The binder covers a mostly helical face of a carrier domain-containing protein from Xanthomonadales, where exposed hydrophobic side chains lie between acidic residues and neighbouring loops. It is a 64-residue minibinder with three helices. Every structure and binding outcome here comes from computational prediction rather than measurement.

Target sequence: MNAVPDVDAIRTTINDMILKHMQGNIDPAALTPQATLKDIGVASLDAVELIFDLEEHFDFTFPDSRADSLGSDTLQDLVDAVVQGLRDKDQAAGG

Starting binder: SPELEAFQALLEETASLEDQAAEQPGNIDLLDRAWESAAEVATMLRRYPEFLPTVREFLREQAQ

This is the structural model for those sequences.
Amino acid sequence: MNAVPDVDAIRTTINDMILKHMQGNIDPAALTPQATLKDIGVASLDAVELIFDLEEHFDFTFPDSRADSLGSDTLQDLVDAVVQGLRDKDQAAGG
Amino acid sequence: SPELEAFQALLEETASLEDQAAEQPGNIDLLDRAWESAAEVATMLRRYPEFLPTVREFLREQAQ
């Protein structure tokens, strides 16, 4: 059974968490699918916290390689990774 | 613990690089170094998930 992720809800949650971490110091219009966290102006440690906050929120774990691409992934890449992570969690339920 | 002390030093190093990059916005190398240091923080958090509250506390203190 495919996980049935609400992609728009996932994107909204990610954007909301970014805005919350930045305490309104960035323009919400900058949160386009093609923007990276670095482009938006998220500080590198805030991005680390964000990744782990996303894992807690969605109850999954990003693959280890995500740390290597932390500043270069786009927001759409993060959405896609969450979607895939939820699908992997669902398929690996015995693990 | 020595691991936690090393982790806290890494957090301070990363924050210092972030501050330096902010002071020199044309210095792309400093920004890249900050993100590389942060990637190491993330790697350590995979090994020591119990250090995550330390990151949250560190960031809250920085945001005062």
């Amino acid at each position: 059974m495919n996980a049935v992720p609400d992609v728009d809800a996932i994107r909204t949650t990610i954007n909301d968490m970014i805005l919350k971490h930045m305490q309104g110091n960035i323009d919400p219009a900058a949160l386009t699918p093609q923007a990276t966290l670095k482009d938006i102006g998220v500080a590198s440690l805030d991005a680390v916290e964000l990744i782990f906050d996303l894992e807690e929120h969605f109850d999954f774990t990003f693959p280890d390689s995500r740390a290597d691409s932390l500043g270069s992934d786009t927001l759409q890449d993060l959405v896609d990774a969450v979607v895939q992570g939820l699908r992997d969690k669902d398929q690996a339920a015995g693990g | 613990s020595p691991e936690l002390e090393a982790f806290q030093a890494l957090l301070e190093e990363t924050a210092s690089l972030e501050d330096q990059a902010a002071e020199q916005p044309g210095n792309i190398d400093l920004l890249d170094r900050a993100w590389e240091s942060a990637a190491e923080v993330a790697t350590m958090l995979r090994r020591y998930p119990e250090f995550l509250p330390t990151v949250r506390e560190f960031l809250r203190e920085q945001a005062q």

Target residues are labelled as such, and all others belong to the binder.

## Candidate 1

According to the structural model, A42->M + L45->F decreases binding relative to the start. On helix 2, methionine trades alanine's contact with target V48 for target I51, F52 and A67. Position 45 still meets target F52, but R46 no longer does, so two larger side chains may be crowding that ring. The starting binder remains the working design.

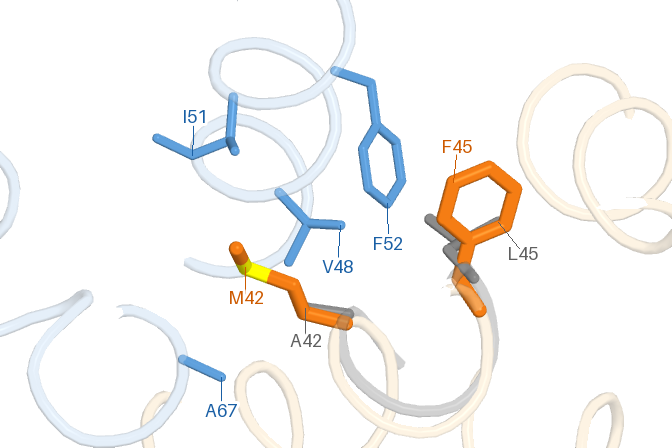
A42->M + L45->F near target V48, I51, F52 and A67, with old side chains gray, new ones orange and target residues blue. Throughout, dashed lines are the polar contacts of just the one model drawn; the description keeps to bonds found in a majority of the models.

## Candidate 2

When it comes to T43->S + L59->F, predicted binding gets worse. Position 43 only grazes target A67 either way. On helix 3, L59 rests against target L45 and E49, whereas phenylalanine meets target D46 instead, and L11 also leaves target L45. Poorer cover of that leucine is a plausible cost, and both changes are dropped.

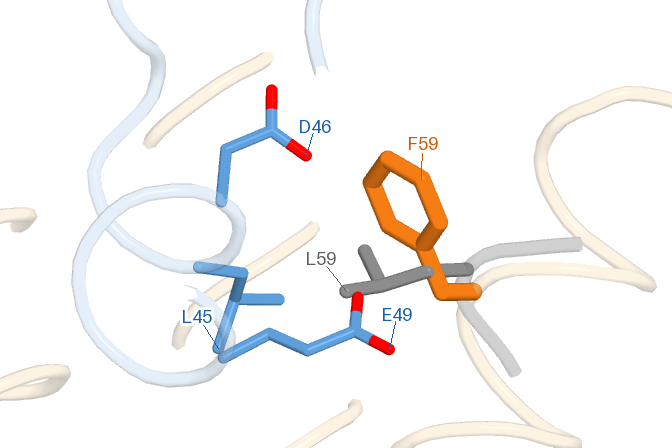
L59->F beside target L45, D46 and E49.

## Candidate 3

E18->I + A42->L + V55->F: modelled binding improves over the working design. On helix 1, isoleucine gives up glutamate's hydrogen bonds to target S44 and L45 and lies against target A43 and L45. L42 keeps target V48 and adds target F52, R66 and A67. F55 reaches target V48 and E49, where valine had no lasting contact.

Burying more hydrophobic surface probably outweighs the lost hydrogen bonds, though no single change can be credited. All three enter the working design.

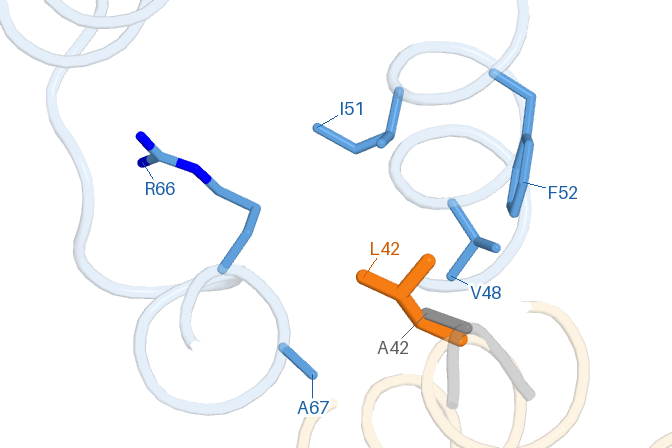
A42->L among target V48, I51, F52, R66 and A67.

## Candidate 4

Per the model, Q20->A + L30->I + R47->Q probably leaves recognition of the target intact. None of these positions holds a stable target contact before or after, which fits the result. The changes are not kept.

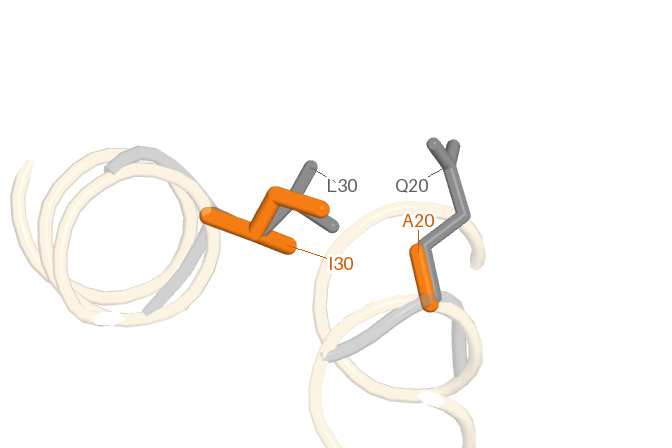
Q20->A + L30->I, with no target residue near enough to draw.

## Candidate 5

According to the structural model, V41->L + R46->Y leaves binding about the same. Tyrosine replaces arginine's salt bridge to target E55 with a hydrogen bond, stays against target F52 and adds target D64 and R66. L42 gains target I51 and L70, but position 41 now only brushes target L45. Gains and losses may cancel, and the working design stands.

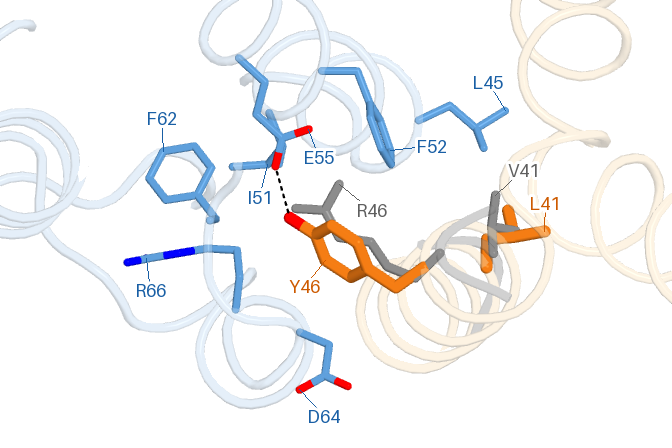
V41->L + R46->Y with target L45, F52, E55, D64 and R66.

## Candidate 6

With Q8->R + M44->R + R47->Q, predicted binding stays about where it was. Neither the old nor the new side chains engage the target consistently, and the added positive charge brings no evident benefit. Nothing carries forward.

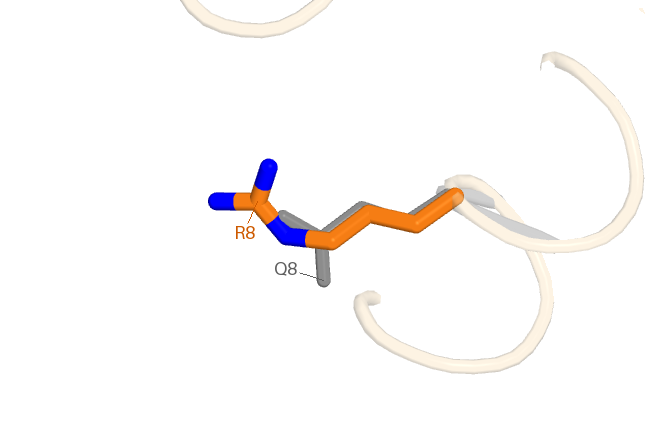
Q8->R, with no target residue within drawing range.

## Candidate 7

V41->E + L42->F + F58->I: modelled binding deteriorates sharply versus the working design. E41 puts a charged side chain against hydrophobic target L45, while position 58 loses its faint touch on that residue. F42 gains target I51 but loses target R66, and the R56 salt bridge to target E49 disappears.

Stripping water from a carboxylate is costly, and a rigid ring may fit less well than leucine, so either could contribute. The set is discarded.

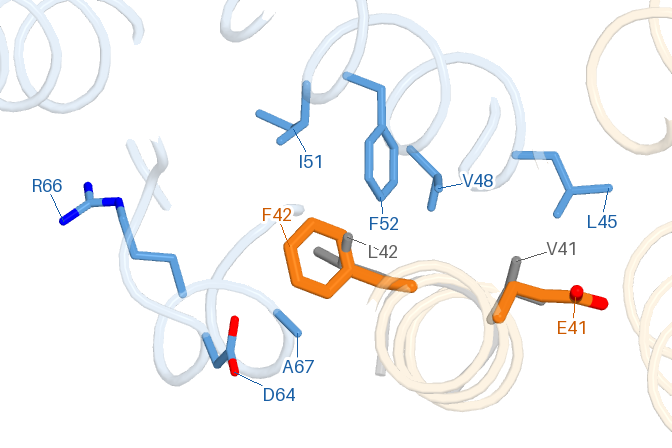
V41->E + L42->F near target L45, V48, I51, F52 and R66.

## Candidate 8

Per the model, A39->L + R56->F probably impairs recognition of the target. R56 on helix 3 forms salt bridges with target E49, D53 and E56, whereas phenylalanine merely leans on target E49. L39 sits more firmly on target L70, but L42 loses target R66. Leaving the acidic cluster without a positive partner is the likeliest cost, and neither change stays.

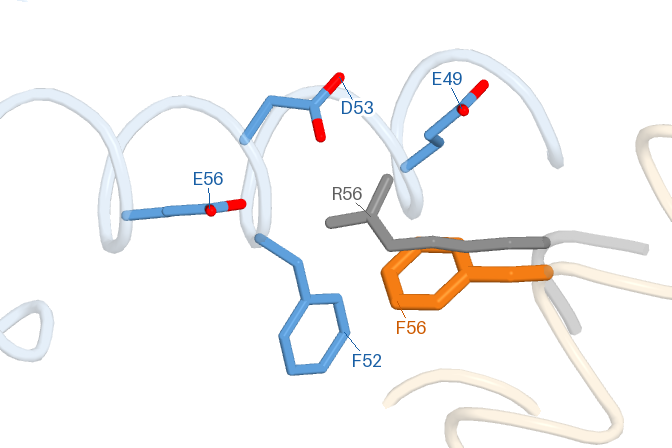
R56->F facing target E49, F52, D53 and E56.

## Candidate 9

According to the structural model, E5->R + E40->Q increases binding. Neither position has a persistent target contact, so direct interactions do not explain this. Elsewhere, L42 gains target I51, and R46 settles against target S65 and hydrogen bonds to its backbone.

A less negative binder may suit this acidic surface, although the smaller charge shift in candidate 6 does not help. Both changes join the working design.

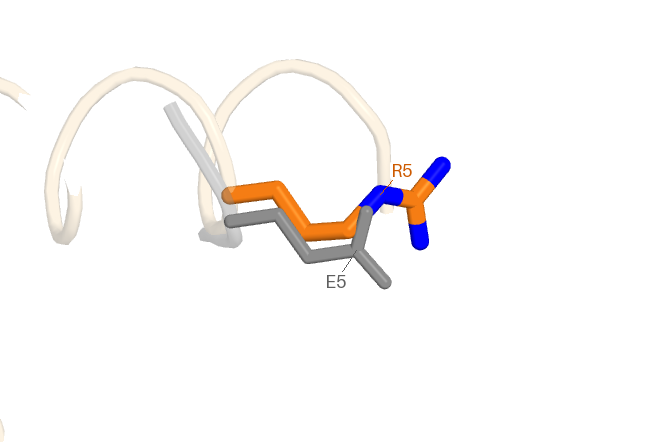
E5->R, with no target residue close enough to show.

## Candidate 10

Now, when it comes to L42->V + R56->K, predicted binding gets much worse. The shorter valine loses target I51 and R66. Lysine still pairs with target E49 and D53 but misses target E56, and R46 lets go of target S65. Both changes look conservative, yet each shortens a side chain, which suggests that reach matters at one or both sites. Neither is kept.

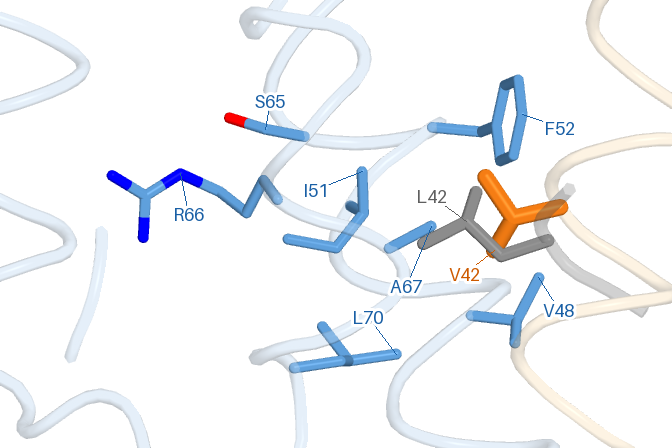
L42->V among target V48, I51, F52, R66 and A67.

## Candidate 11

I18->K + L42->M: computed binding falls far below that of the working design. Methionine touches the same target residues as leucine, while K18 leaves target L45 for target A43. The A34 backbone hydrogen bond to target S44 goes, as does the hold of R46 on target S65.

The contacts point toward lysine uncovering a hydrophobic spot, but methionine, also present in candidate 1, cannot be cleared. Both are dropped.

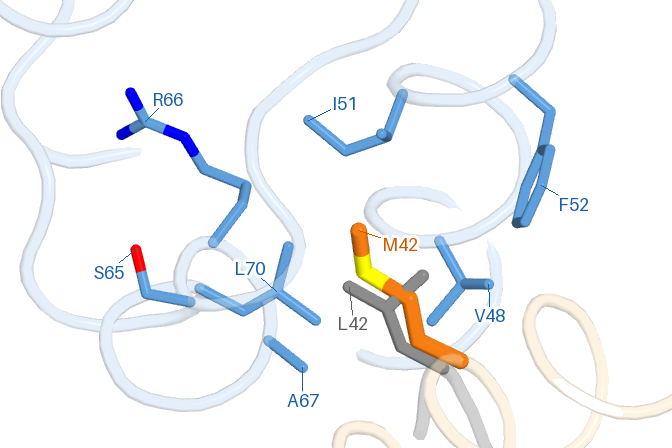
L42->M surrounded by target V48, I51, F52, R66 and A67.

## Candidate 12

Per the model, L31->E + W35->A + L59->M probably impairs recognition severely. W35 on helix 2 spans target L37, K38, S44, A47, L70 and G71, whereas alanine scarcely reaches target S44. E31 forms a salt bridge with target K38, but D32 loses its own, and the A34 hydrogen bond breaks. M59 keeps leucine's contacts and adds target D46.

Removing the broad indole ring is the most plausible cause. The working design is unchanged.

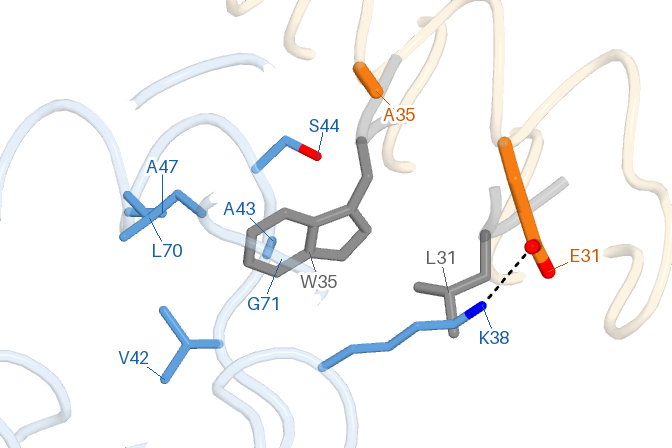
L31->E + W35->A near target K38, S44, A47, L70 and G71.

## Candidate 13

According to the structural model, R46->M + L59->G decreases binding. Methionine lies along target D64 and R66, giving up arginine's contact with target F52 and its polar links to target E55 and S65. Glycine has no side chain to cover target L45 and E49, and may also loosen helix 3. Either loss could account for the result, and the pair is set aside.

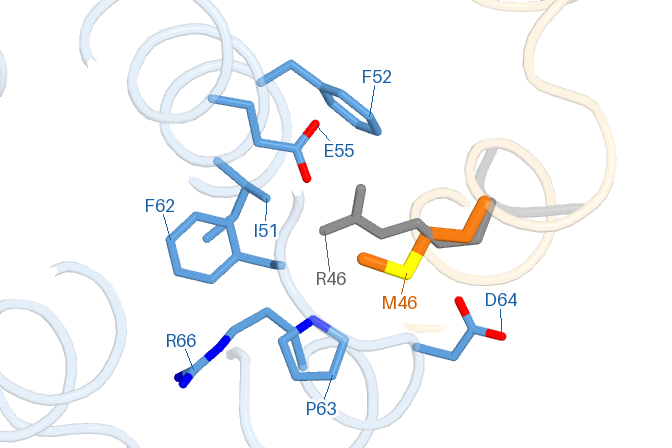
R46->M beside target F52, E55, D64 and R66.

## Candidate 14

With A34->Y + R46->H, predicted binding gets far worse. Tyrosine presses on target S44, and the backbone hydrogen bond to that serine is lost, perhaps because the ring prevents a close approach. Histidine touches target F52 and T61 and hydrogen bonds to target E55 and D64, but lacks arginine's salt bridge.

Candidate 5 tolerates losing that bridge, so suspicion leans toward Y34. Neither change is retained.

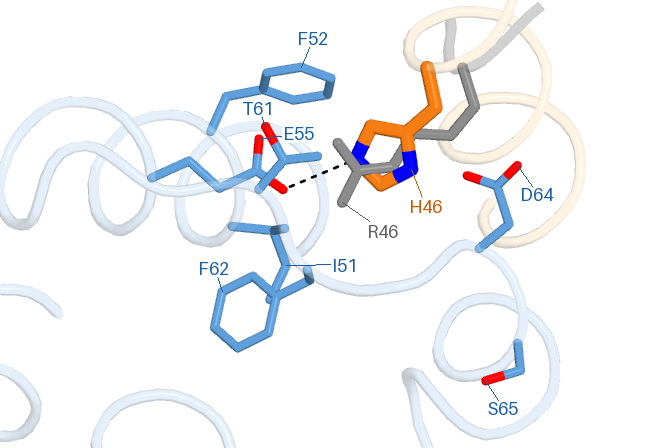
R46->H with target F52, E55, T61, D64 and S65.

## Candidate 15

I18->V + A38->L: modelled binding drops steeply versus the working design. V18 shifts from target L45 to target A43 and S44. L38 adds target A43, L45 and V48 to alanine's contact with target S44, yet A34 loses its hydrogen bond to that serine and W35 moves off it. Bulk at position 38 may wedge helix 2 out of place despite the added contacts. Both changes are discarded.

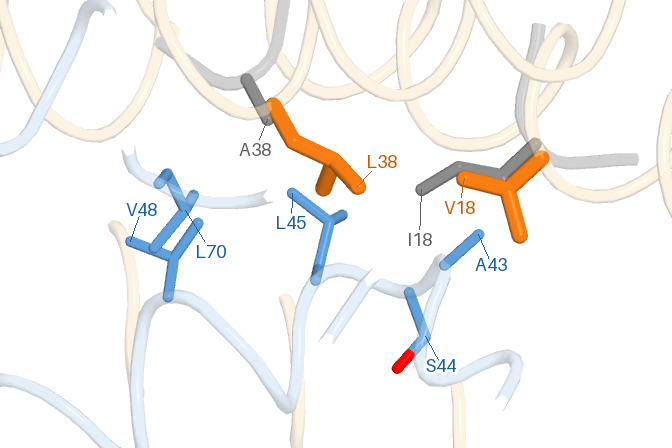
I18->V + A38->L near target A43, S44, L45 and V48.

## Candidate 16

Per the model, L11->E + F55->L probably weakens recognition of the target. L55 keeps target V48 and E49 but loses the ring's contact with target L45, and L42 slips off target I51. Position 11 only skims target L45 either way, but now brings a charge near it. Thinner hydrophobic cover there is a reasonable explanation, and neither change carries forward.

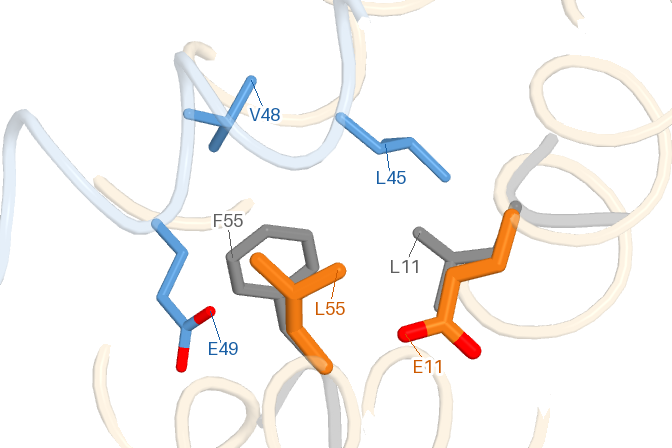
L11->E + F55->L beside target L45, V48 and E49.

## What the target wants

The best design overall is candidate 9, which carries E5->R + E18->I + E40->Q + A42->L + V55->F. It is predicted to bind far better than the start, with a confidently modelled interface.

Final binder: SPELRAFQALLEETASLIDQAAEQPGNIDLLDRAWESAAQVLTMLRRYPEFLPTFREFLREQAQ

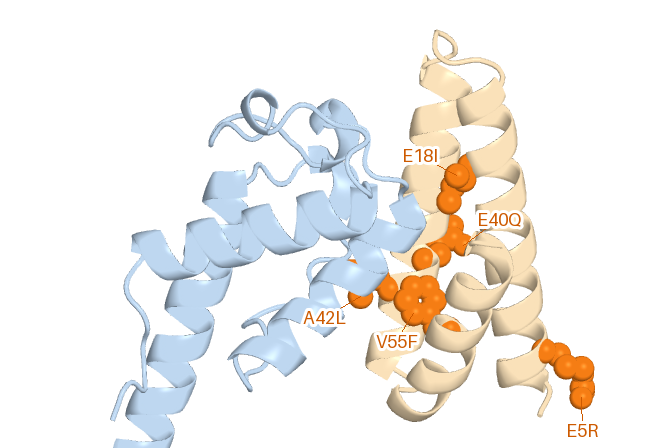
The final complex, with the target pale blue, the binder pale orange and side chains that differ from the start as orange spheres.

Because the changes come in groups, the preference at any one position is an inference. The predictions favor hydrophobic cover over target L45, V48, I51 and F52, supplied by binder I18, V41, L42, L45, L52, F55 and L59, with a broad aromatic at position 35 reaching toward target L70. They also favor small residues at positions 34 and 38, where helix 2 approaches target S44.

Around this core, the favored charges are complementary: D32 for target K38, R56 for target E49, D53 and E56, and R46 for target E55, although tyrosine appears tolerable at position 46. Replacing the glutamates at positions 5 and 40 seems to help indirectly. The predictions argue against new charges beside target L45, extra bulk over target S44, and trimming W35, L42, F55, R56 or L59.